The target was a putative exported protein from Salmonella enterica I, possibly a single domain of it: MALTWIREGEWRKARAWLMLRPNDSKSIYNLKLIKDKQSALPPPVFAAGEYWRYAGRASWNVLSVKALPTPSRYQVNFQGHWFGLMGIYFGPNIGEFSATVTLENDKAIVALRESDDIHCDISLVFSSETIDASTDTFVDCGFGANVRADGHYLRVE

The starting design was a 94-residue minibinder: SLKGKPMTKKSKRILKYASDLFFDAKYYLKFVQKLYKGVKEERVIKFISELEKIFKKMLSALKNFKEFESEKDFINYFMGLFNRFDEVVDEFEN

Predicted complex (target, then binder):
């Protein structure tokens, strides 16, 4: 998968794949190669972008962040997957949300309250190249079983 | 406790959540029991035995859902069991 993204010039997506096996000799070579190419691109406009966290079986959990016209306001979309022990036969469990948030001091909170049964807060801490997501609960977010929004995400766009 | 209370929407959702994970573990356990039928290797016997122990506890938790003080207490206990089941599988396969 990383070679496909290298051929397409998607250096950050290729980097996300290579970082799954960072000590492999081909990964080390390709990470060095694409670092120079990535450095030649304009820096991304903070905090909008697409951010990936590996979900297994060639799938990614995705946070997509779009700047809104109002300063400090963003649309955050999540698409998540979890492949269970029998995931090859049953496919993944799925979870998603769409929320508008305010970014303050590089932090935002996604508050999911869609019904009496959905009650979770997902804290997002942004850097130029990452999101660190955390939550006090993963079972009350309305996702399919064991789908998680929390974790470390790498910017790919 | 949940004892004596009618099944709420929240309780049904939490049970469905746990049930989905329970069936994933059940099918996996049945698969490896069939795959290793008759195998006498100590490592394999211990693997299957450990999974069976955890599975029985998950089943018991589902059957005794209403003995828990809350949905939160139930799901925290159940997720601990499922995560342990998953760890045993990962250690054996890797």
């Amino acid at each position: 998968m990383a070679l496909t993204w290298i051929r397409e010039g998607e250096w950050r997506k290729a980097r996300a794949w290579l970082m799954l096996r960072p000590n492999d000799s081909k990964s080390i070579y390709n990470l060095k190669l694409i670092k120079d190419k990535q450095s030649a691109l304009p820096p991304p406009v903070f905090a909008a972008g697409e951010y990936w966290r590996y979900a297994g079986r060639a799938s990614w959990n995705v946070l997509s962040v779009k700047a809104l016209p109002t300063p400090s306001r963003y649309q955050v979309n999540f698409q998540g997957h979890w492949f269970g022990l029998m995931g090859i036969y049953f496919g993944p469990n799925i979870g998603e949300f769409s929320a508008t948030v305010t970014l303050e001091n590089d932090k935002a909170i996604v508050a999911l309250r869609e019904s009496d049964d959905i009650h979770c807060d997902i804290s997002l801490v942004f850097s130029s190249e990452t999101i660190d997501a955390s939550t006090d609960t993963f079972v009350d977010c309305g996702f399919g079983a064991n789908v998680r929004a929390d974790g470390h995400y790498l910017r790919v766009e | 406790s949940l004892k004596g209370k009618p099944m709420t929407k929240k309780s049904k959702r939490i049970l469905k959540y746990a049930s989905d994970l329970f069936f994933d573990a059940k099918y996996y356990l049945k698969f490896v029991q069939k795959l290793y039928k008759g195998v006498k290797e100590e490592r394999v016997i211990k693997f299957i035995s450990e999974l069976e122990k955890i599975f029985k506890k998950m089943l018991s938790a589902l059957k005794n859902f209403k003995e828990f003080e809350s949905e939160k207490d139930f799901i925290n206990y159940f997720m601990g069991l499922f995560n342990r089941f998953d760890e045993v599988v990962d250690e054996f396969e890797n």

The site was made mostly of loops. On the target, one stretch ran from Trp82 on a strand, through Gly84, Leu85 and Met86, to the helical Tyr89 and Phe90. Other target loops supplied Asp117, Ile118, Phe138, Val139, Asp140, Ala145 and Asn146. The binder faced this mix of hydrophobic and acidic groups with its first and third helices.

All structures and binding effects here were model predictions, and experiments might show otherwise. Each round edited the parent sequence, meaning the best design so far, and only edits that improved on it were carried forward. Residues below belong to the binder unless assigned to the target.

The first round put asparagine in place of Lys10, and predicted binding was greatly impaired. Lys10, on the first helix, had only grazed the target's Asp117, yet the variant had no reliable docked position. Losing a positive charge near an acidic loop may have mattered, though so light a contact hardly explained the size of the drop.

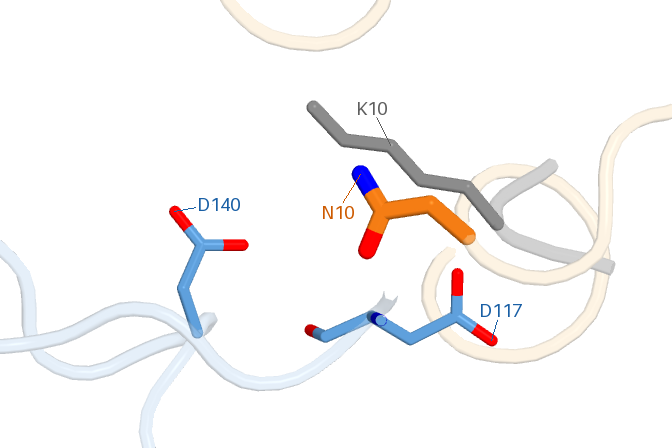
Asparagine in place of Lys10, overlaid on the parent's pose near the target's Asp117 and Asp140, with the old side chain gray, the new one orange and target residues blue. Each close-up shows one of several predicted models, with close polar atoms joined by dashes; the discussion ignores those that don't recur across predictions.

Tyrosine in place of Phe85 gave a binder likely looser than the parent sequence. Phe85, on the third helix, had rested against the target's Leu85, whereas the variant could not be placed with confidence. The added hydroxyl may have been poorly suited to these nonpolar surroundings.

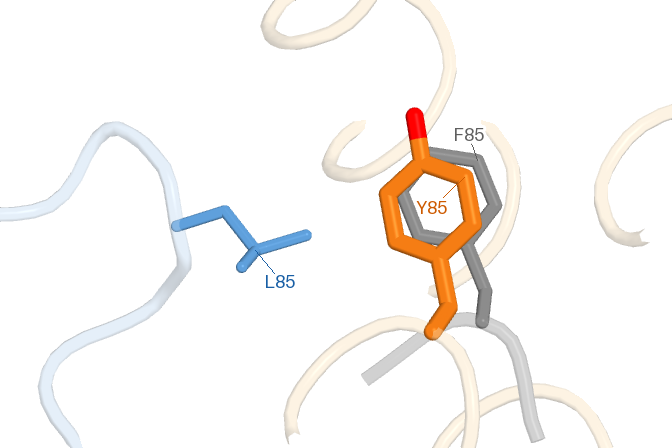
Tyrosine in place of Phe85, with the target's Leu85.

With glutamate in place of Tyr17, the binder likely bound far more loosely. From the first helix, Tyr17 had lain against the target's Val139 and Ala145 and hydrogen-bonded to the backbone of its Asn146. No dependable pose remained, plausibly because glutamate offered neither the ring's flat surface nor its hydrogen-bond donor.

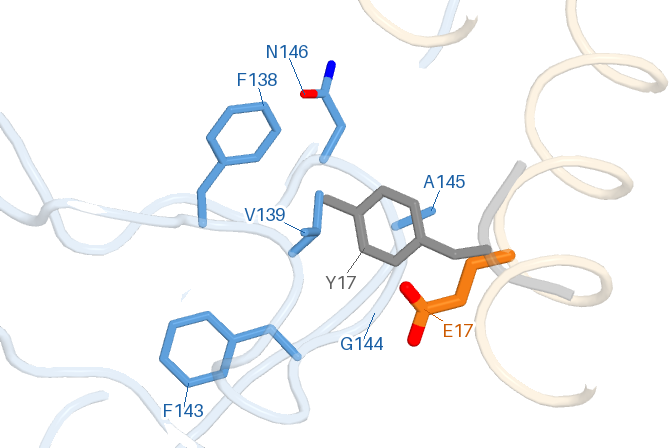
Glutamate in place of Tyr17, overlaid near the target's Val139, Ala145 and Asn146.

Relative to the parent sequence, proline in place of Phe85 sharply weakened the predicted association. The docking again became uncertain. Proline removed the ring that had met the target's Leu85 and, lacking a backbone amide hydrogen, may also have distorted the third helix.

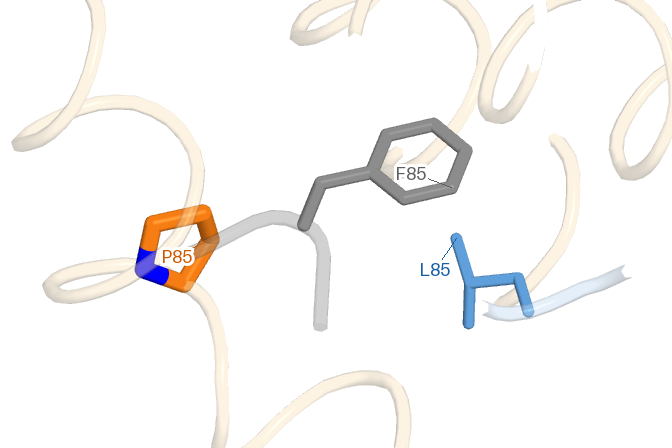
Proline in place of Phe85, overlaid beside the target's Leu85.

When the binder took on methionine in place of Phe31, its predicted engagement was enhanced. Phe31, on the first helix, had made no consistent contact with the target, while methionine settled against the target's Met86. A flexible hydrophobic chain could perhaps reach a surface that the rigid ring could not. Met31 joined the parent sequence.

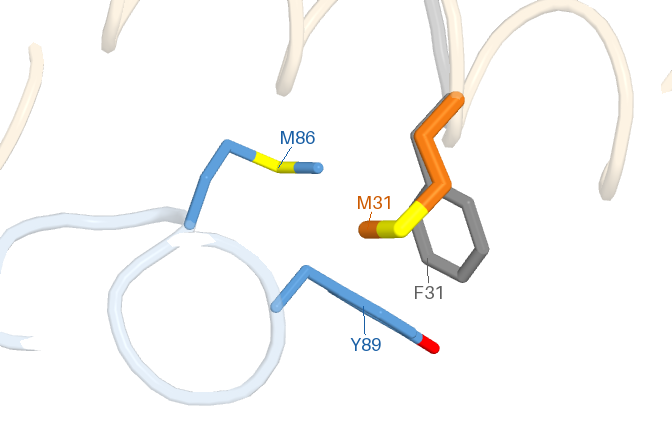
Methionine in place of Phe31, with the target's Met86 and Tyr89.

The next round tried tryptophan in place of Asp24, and the result was a binder expected to be much looser. Asp24, on the first helix, had nestled against the target's Gly84 and Leu85, hydrogen-bonding to the backbone of its Leu85 and Met86. A small carboxylate is well suited to accepting bonds from a loop's amides. The bulky indole could not do that, which may be why no convincing complex emerged.

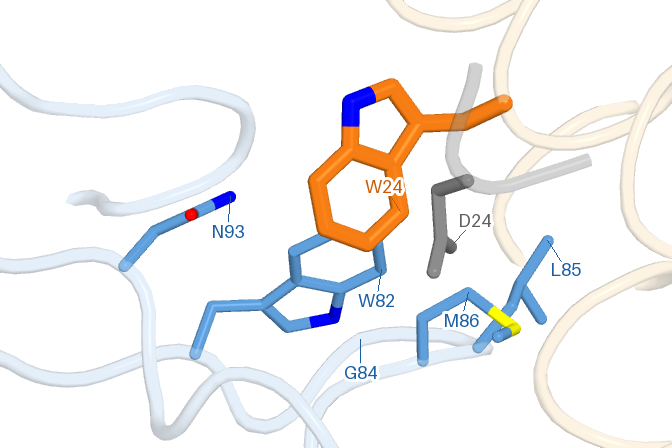
Tryptophan in place of Asp24, with the target's Gly84, Leu85 and Met86.

After glutamine was put in place of Tyr17, the binder likely held on far more weakly. Its placement was unresolved, as with glutamate. Since glutamine is neutral and can donate hydrogen bonds, the shared problem seemed to be loss of the ring's reach and its fit against the target's Val139 and Ala145.

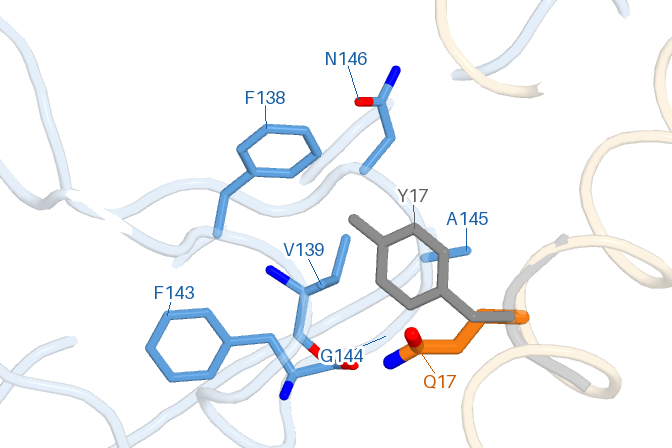
Glutamine in place of Tyr17, overlaid near the target's Val139, Ala145 and Asn146.

Histidine in place of Met79 strengthened the computed association. Both residues, on the third helix, leaned on the target's Phe138. Histidine's ring may have suited that aromatic neighbor, but the unchanged contact did not itself explain the gain. His79 was carried forward.

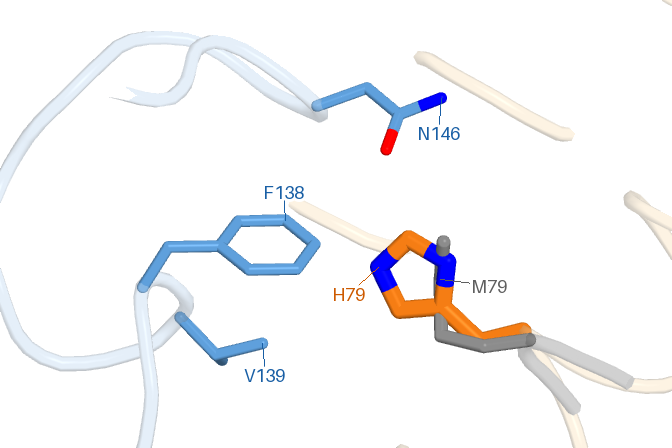
Histidine in place of Met79, with the target's Phe138, Val139 and Asn146.

With arginine in place of Leu21, predicted engagement was severely impaired. Leu21 had projected from the first helix onto the target's Trp82 and Ala145, and the variant found no settled position. A long, charged side chain was probably costly to bury where a compact hydrophobic one had fitted.

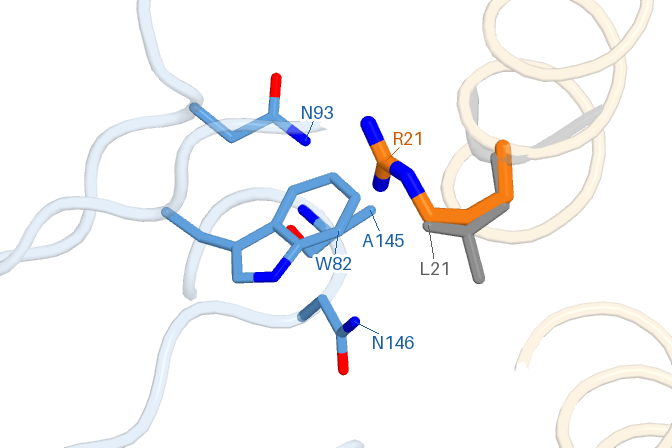
Arginine in place of Leu21, overlaid near the target's Trp82 and Ala145.

Arginine in place of Lys10, together with leucine in place of Ile75, yielded a binder likely looser than the parent sequence. Lys10 had brushed the target's Asp117 and Asp140, and arginine formed a salt bridge with the latter. On the third helix, leucine kept isoleucine's contact with the target's Val139. Elsewhere, Tyr17 gained a hydrogen bond to the target's Asn146, while Arg13 lost touch with its Ile118. New polar contacts thus did not guarantee a better design, and neither edit could be blamed alone.

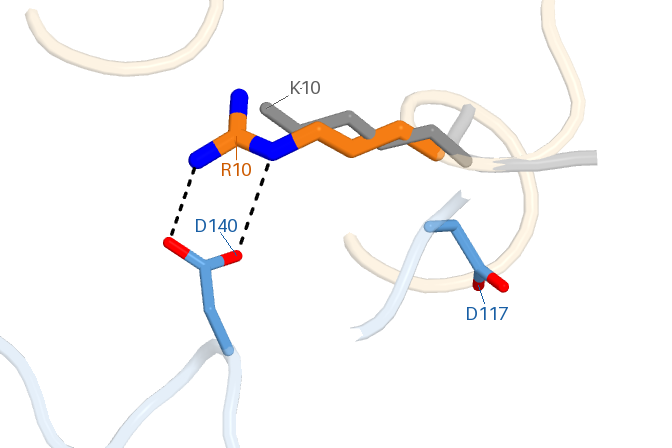
Arginine in place of Lys10, with the target's Asp117 and Asp140.

Following an edit to alanine in place of Arg13, the binder likely bound much more loosely. In the parent sequence, this first-helix arginine had formed salt bridges with the target's Asp117 and Asp140, hydrogen-bonded to the backbone of its Asp117 and Val139, and lain along its Ile118. A methyl group could supply none of that network, consistent with the lack of a credible pose.

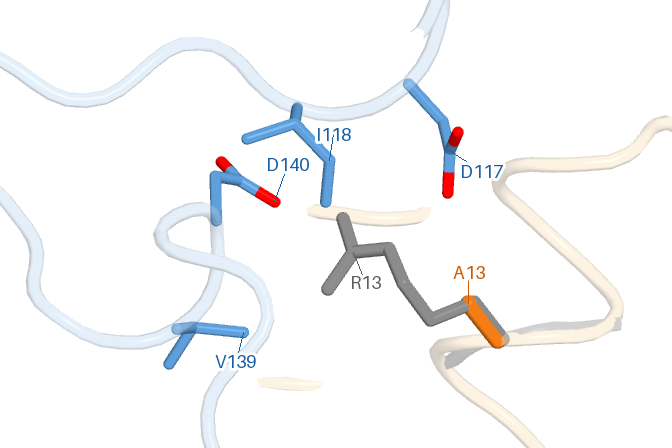
Alanine in place of Arg13, overlaid near the target's Asp117, Ile118, Val139 and Asp140.

Phenylalanine in place of Asp24, paired with histidine in place of Phe82, greatly weakened the modelled association. The binding arrangement became uncertain. Like tryptophan, phenylalanine could not reproduce Asp24's backbone hydrogen bonds, while histidine brought polarity to a third-helix position that had met the target's Trp82 and Leu85. Either edit could have contributed.

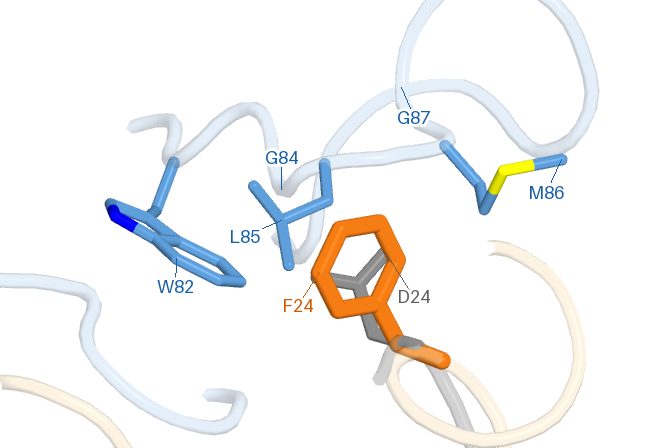
Phenylalanine in place of Asp24, overlaid near the target's Gly84, Leu85 and Met86.

When the binder received glycine in place of Tyr17, its expected engagement fell steeply. Glycine left nothing to cover the target's Val139 and Ala145 or to reach its Asn146, and no trustworthy pose was found. It may also have made the helix less stable.

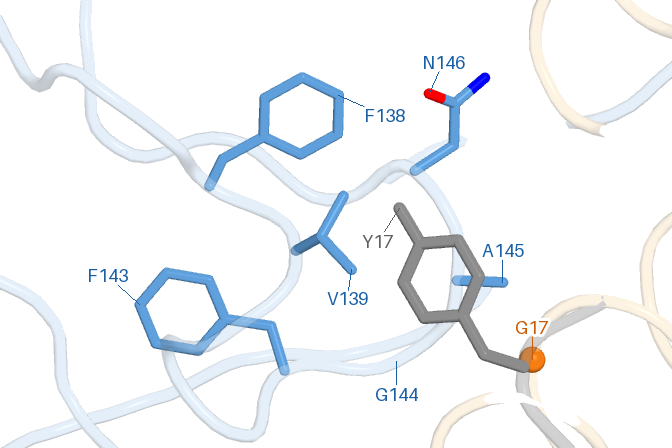
Glycine in place of Tyr17, overlaid near the target's Val139, Ala145 and Asn146.

The round combining arginine in place of Ala25 with leucine in place of Phe82 produced a binder likely far looser than the parent sequence. Ala25, on the first helix, had only skimmed the target's Leu85, and Phe82 had contacted both that residue and the target's Trp82. The variant did not dock convincingly. Arginine may have crowded the interface, or leucine may have underfilled it, but the two effects were not separated.

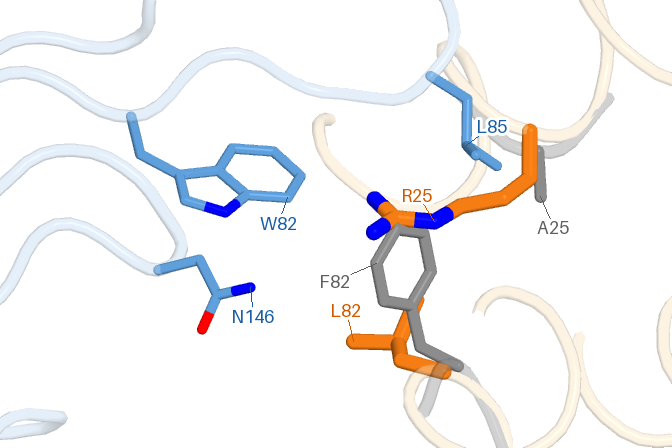
Leucine in place of Phe82 and arginine in place of Ala25, overlaid near the target's Trp82, Leu85 and Asn146.

With arginine in place of both Lys9 and Tyr17, the binder likely bound far less tightly. Lys9, on the first helix, had touched the target's Asp117, but neither arginine could be assigned dependable contacts. Loss of the tyrosine ring was the likelier cause, since each earlier replacement of it had been very damaging alone.

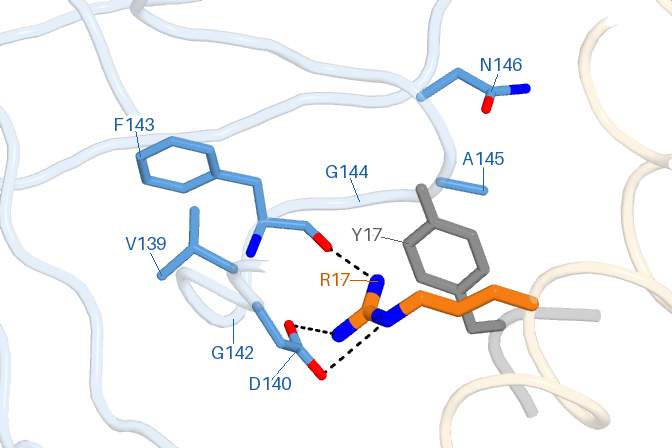
Arginine in place of Tyr17, with the target's Val139, Ala145 and Asn146.

Methionine in place of both Tyr27 and Tyr28 markedly weakened the predicted association. On the first helix, Tyr27 had covered the target's Met86 and Phe90, and Tyr28 its Leu85 and Met86. The variant had no well-defined pose. Flexible chains may have been poor substitutes for broad rings here, though the share of each edit was unknown.

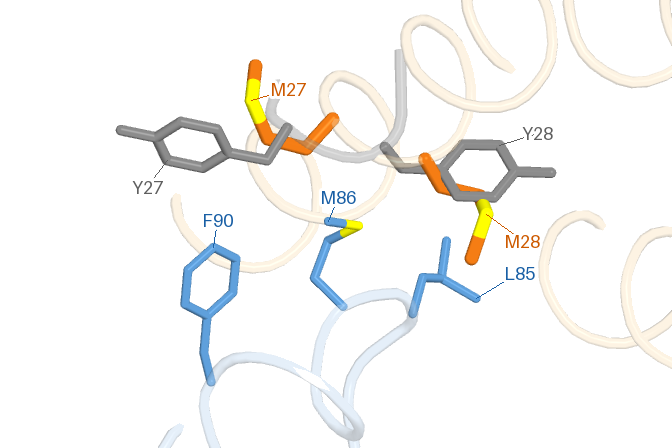
Methionine in place of Tyr27 and Tyr28, with the target's Leu85, Met86 and Phe90.

Given valine in place of Ile75, the binder showed impaired engagement in the prediction. Valine still met the target's Val139, so no lost partner explained the decline. With one carbon fewer, it may have filled the space less snugly.

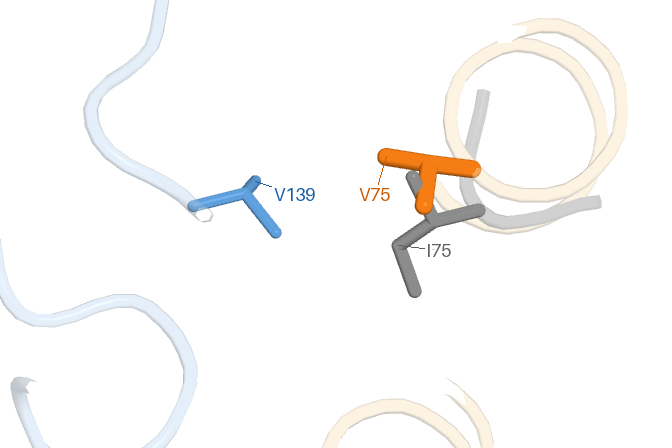
Valine in place of Ile75, with the target's Val139.

Arginine in place of Lys9, along with glutamate in place of Asp86, gave a binder likely tighter than the parent sequence. Arginine kept lysine's contact with the target's Asp117. On the third helix, Asp86 had scarcely reached the target's Leu85, whereas the longer glutamate rested against it. Both edits preserved charge and may have refined the fit, but neither was tested alone. Both were kept.

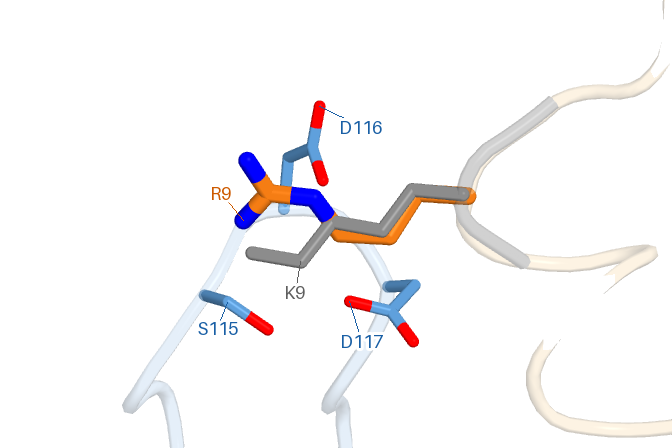
Arginine in place of Lys9, with the target's Ser115, Asp116 and Asp117.

The best design carried Arg9, Met31, His79 and Glu86. It was predicted to bind far better than the starting design, with a confidently modelled interface in which His79 also touched the target's Asn146.

Its sequence was: SLKGKPMTRKSKRILKYASDLFFDAKYYLKMVQKLYKGVKEERVIKFISELEKIFKKMLSALKNFKEFESEKDFINYFHGLFNRFEEVVDEFEN

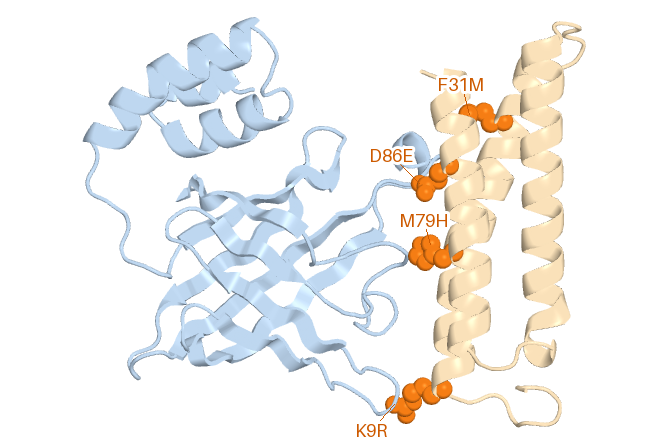
The whole final complex, with the target pale blue, the binder pale orange and side chains that differ from the start as orange spheres.

For this target, the predictions favored an interface carried by four first-helix residues: Arg13 bridging the target's aspartates, Tyr17 combining a ring with a backbone hydrogen bond, a hydrophobic Leu21 against the target's Trp82, and a small hydrogen-bond acceptor, Asp24, at the backbone of the target's Leu85 and Met86. Around these, they favored isoleucine at 75, phenylalanine at 85 and, on evidence from paired edits only, the original rings at 27, 28 and 82.

Predicted gains came from methionine at 31, histidine at 79, and arginine at 9 combined with glutamate at 86. The predictions argued against removing the positive charge at 10 or 13, losing the ring at 17, placing charge at 21 or bulky aromatics at 24, and introducing a hydroxyl or proline at 85.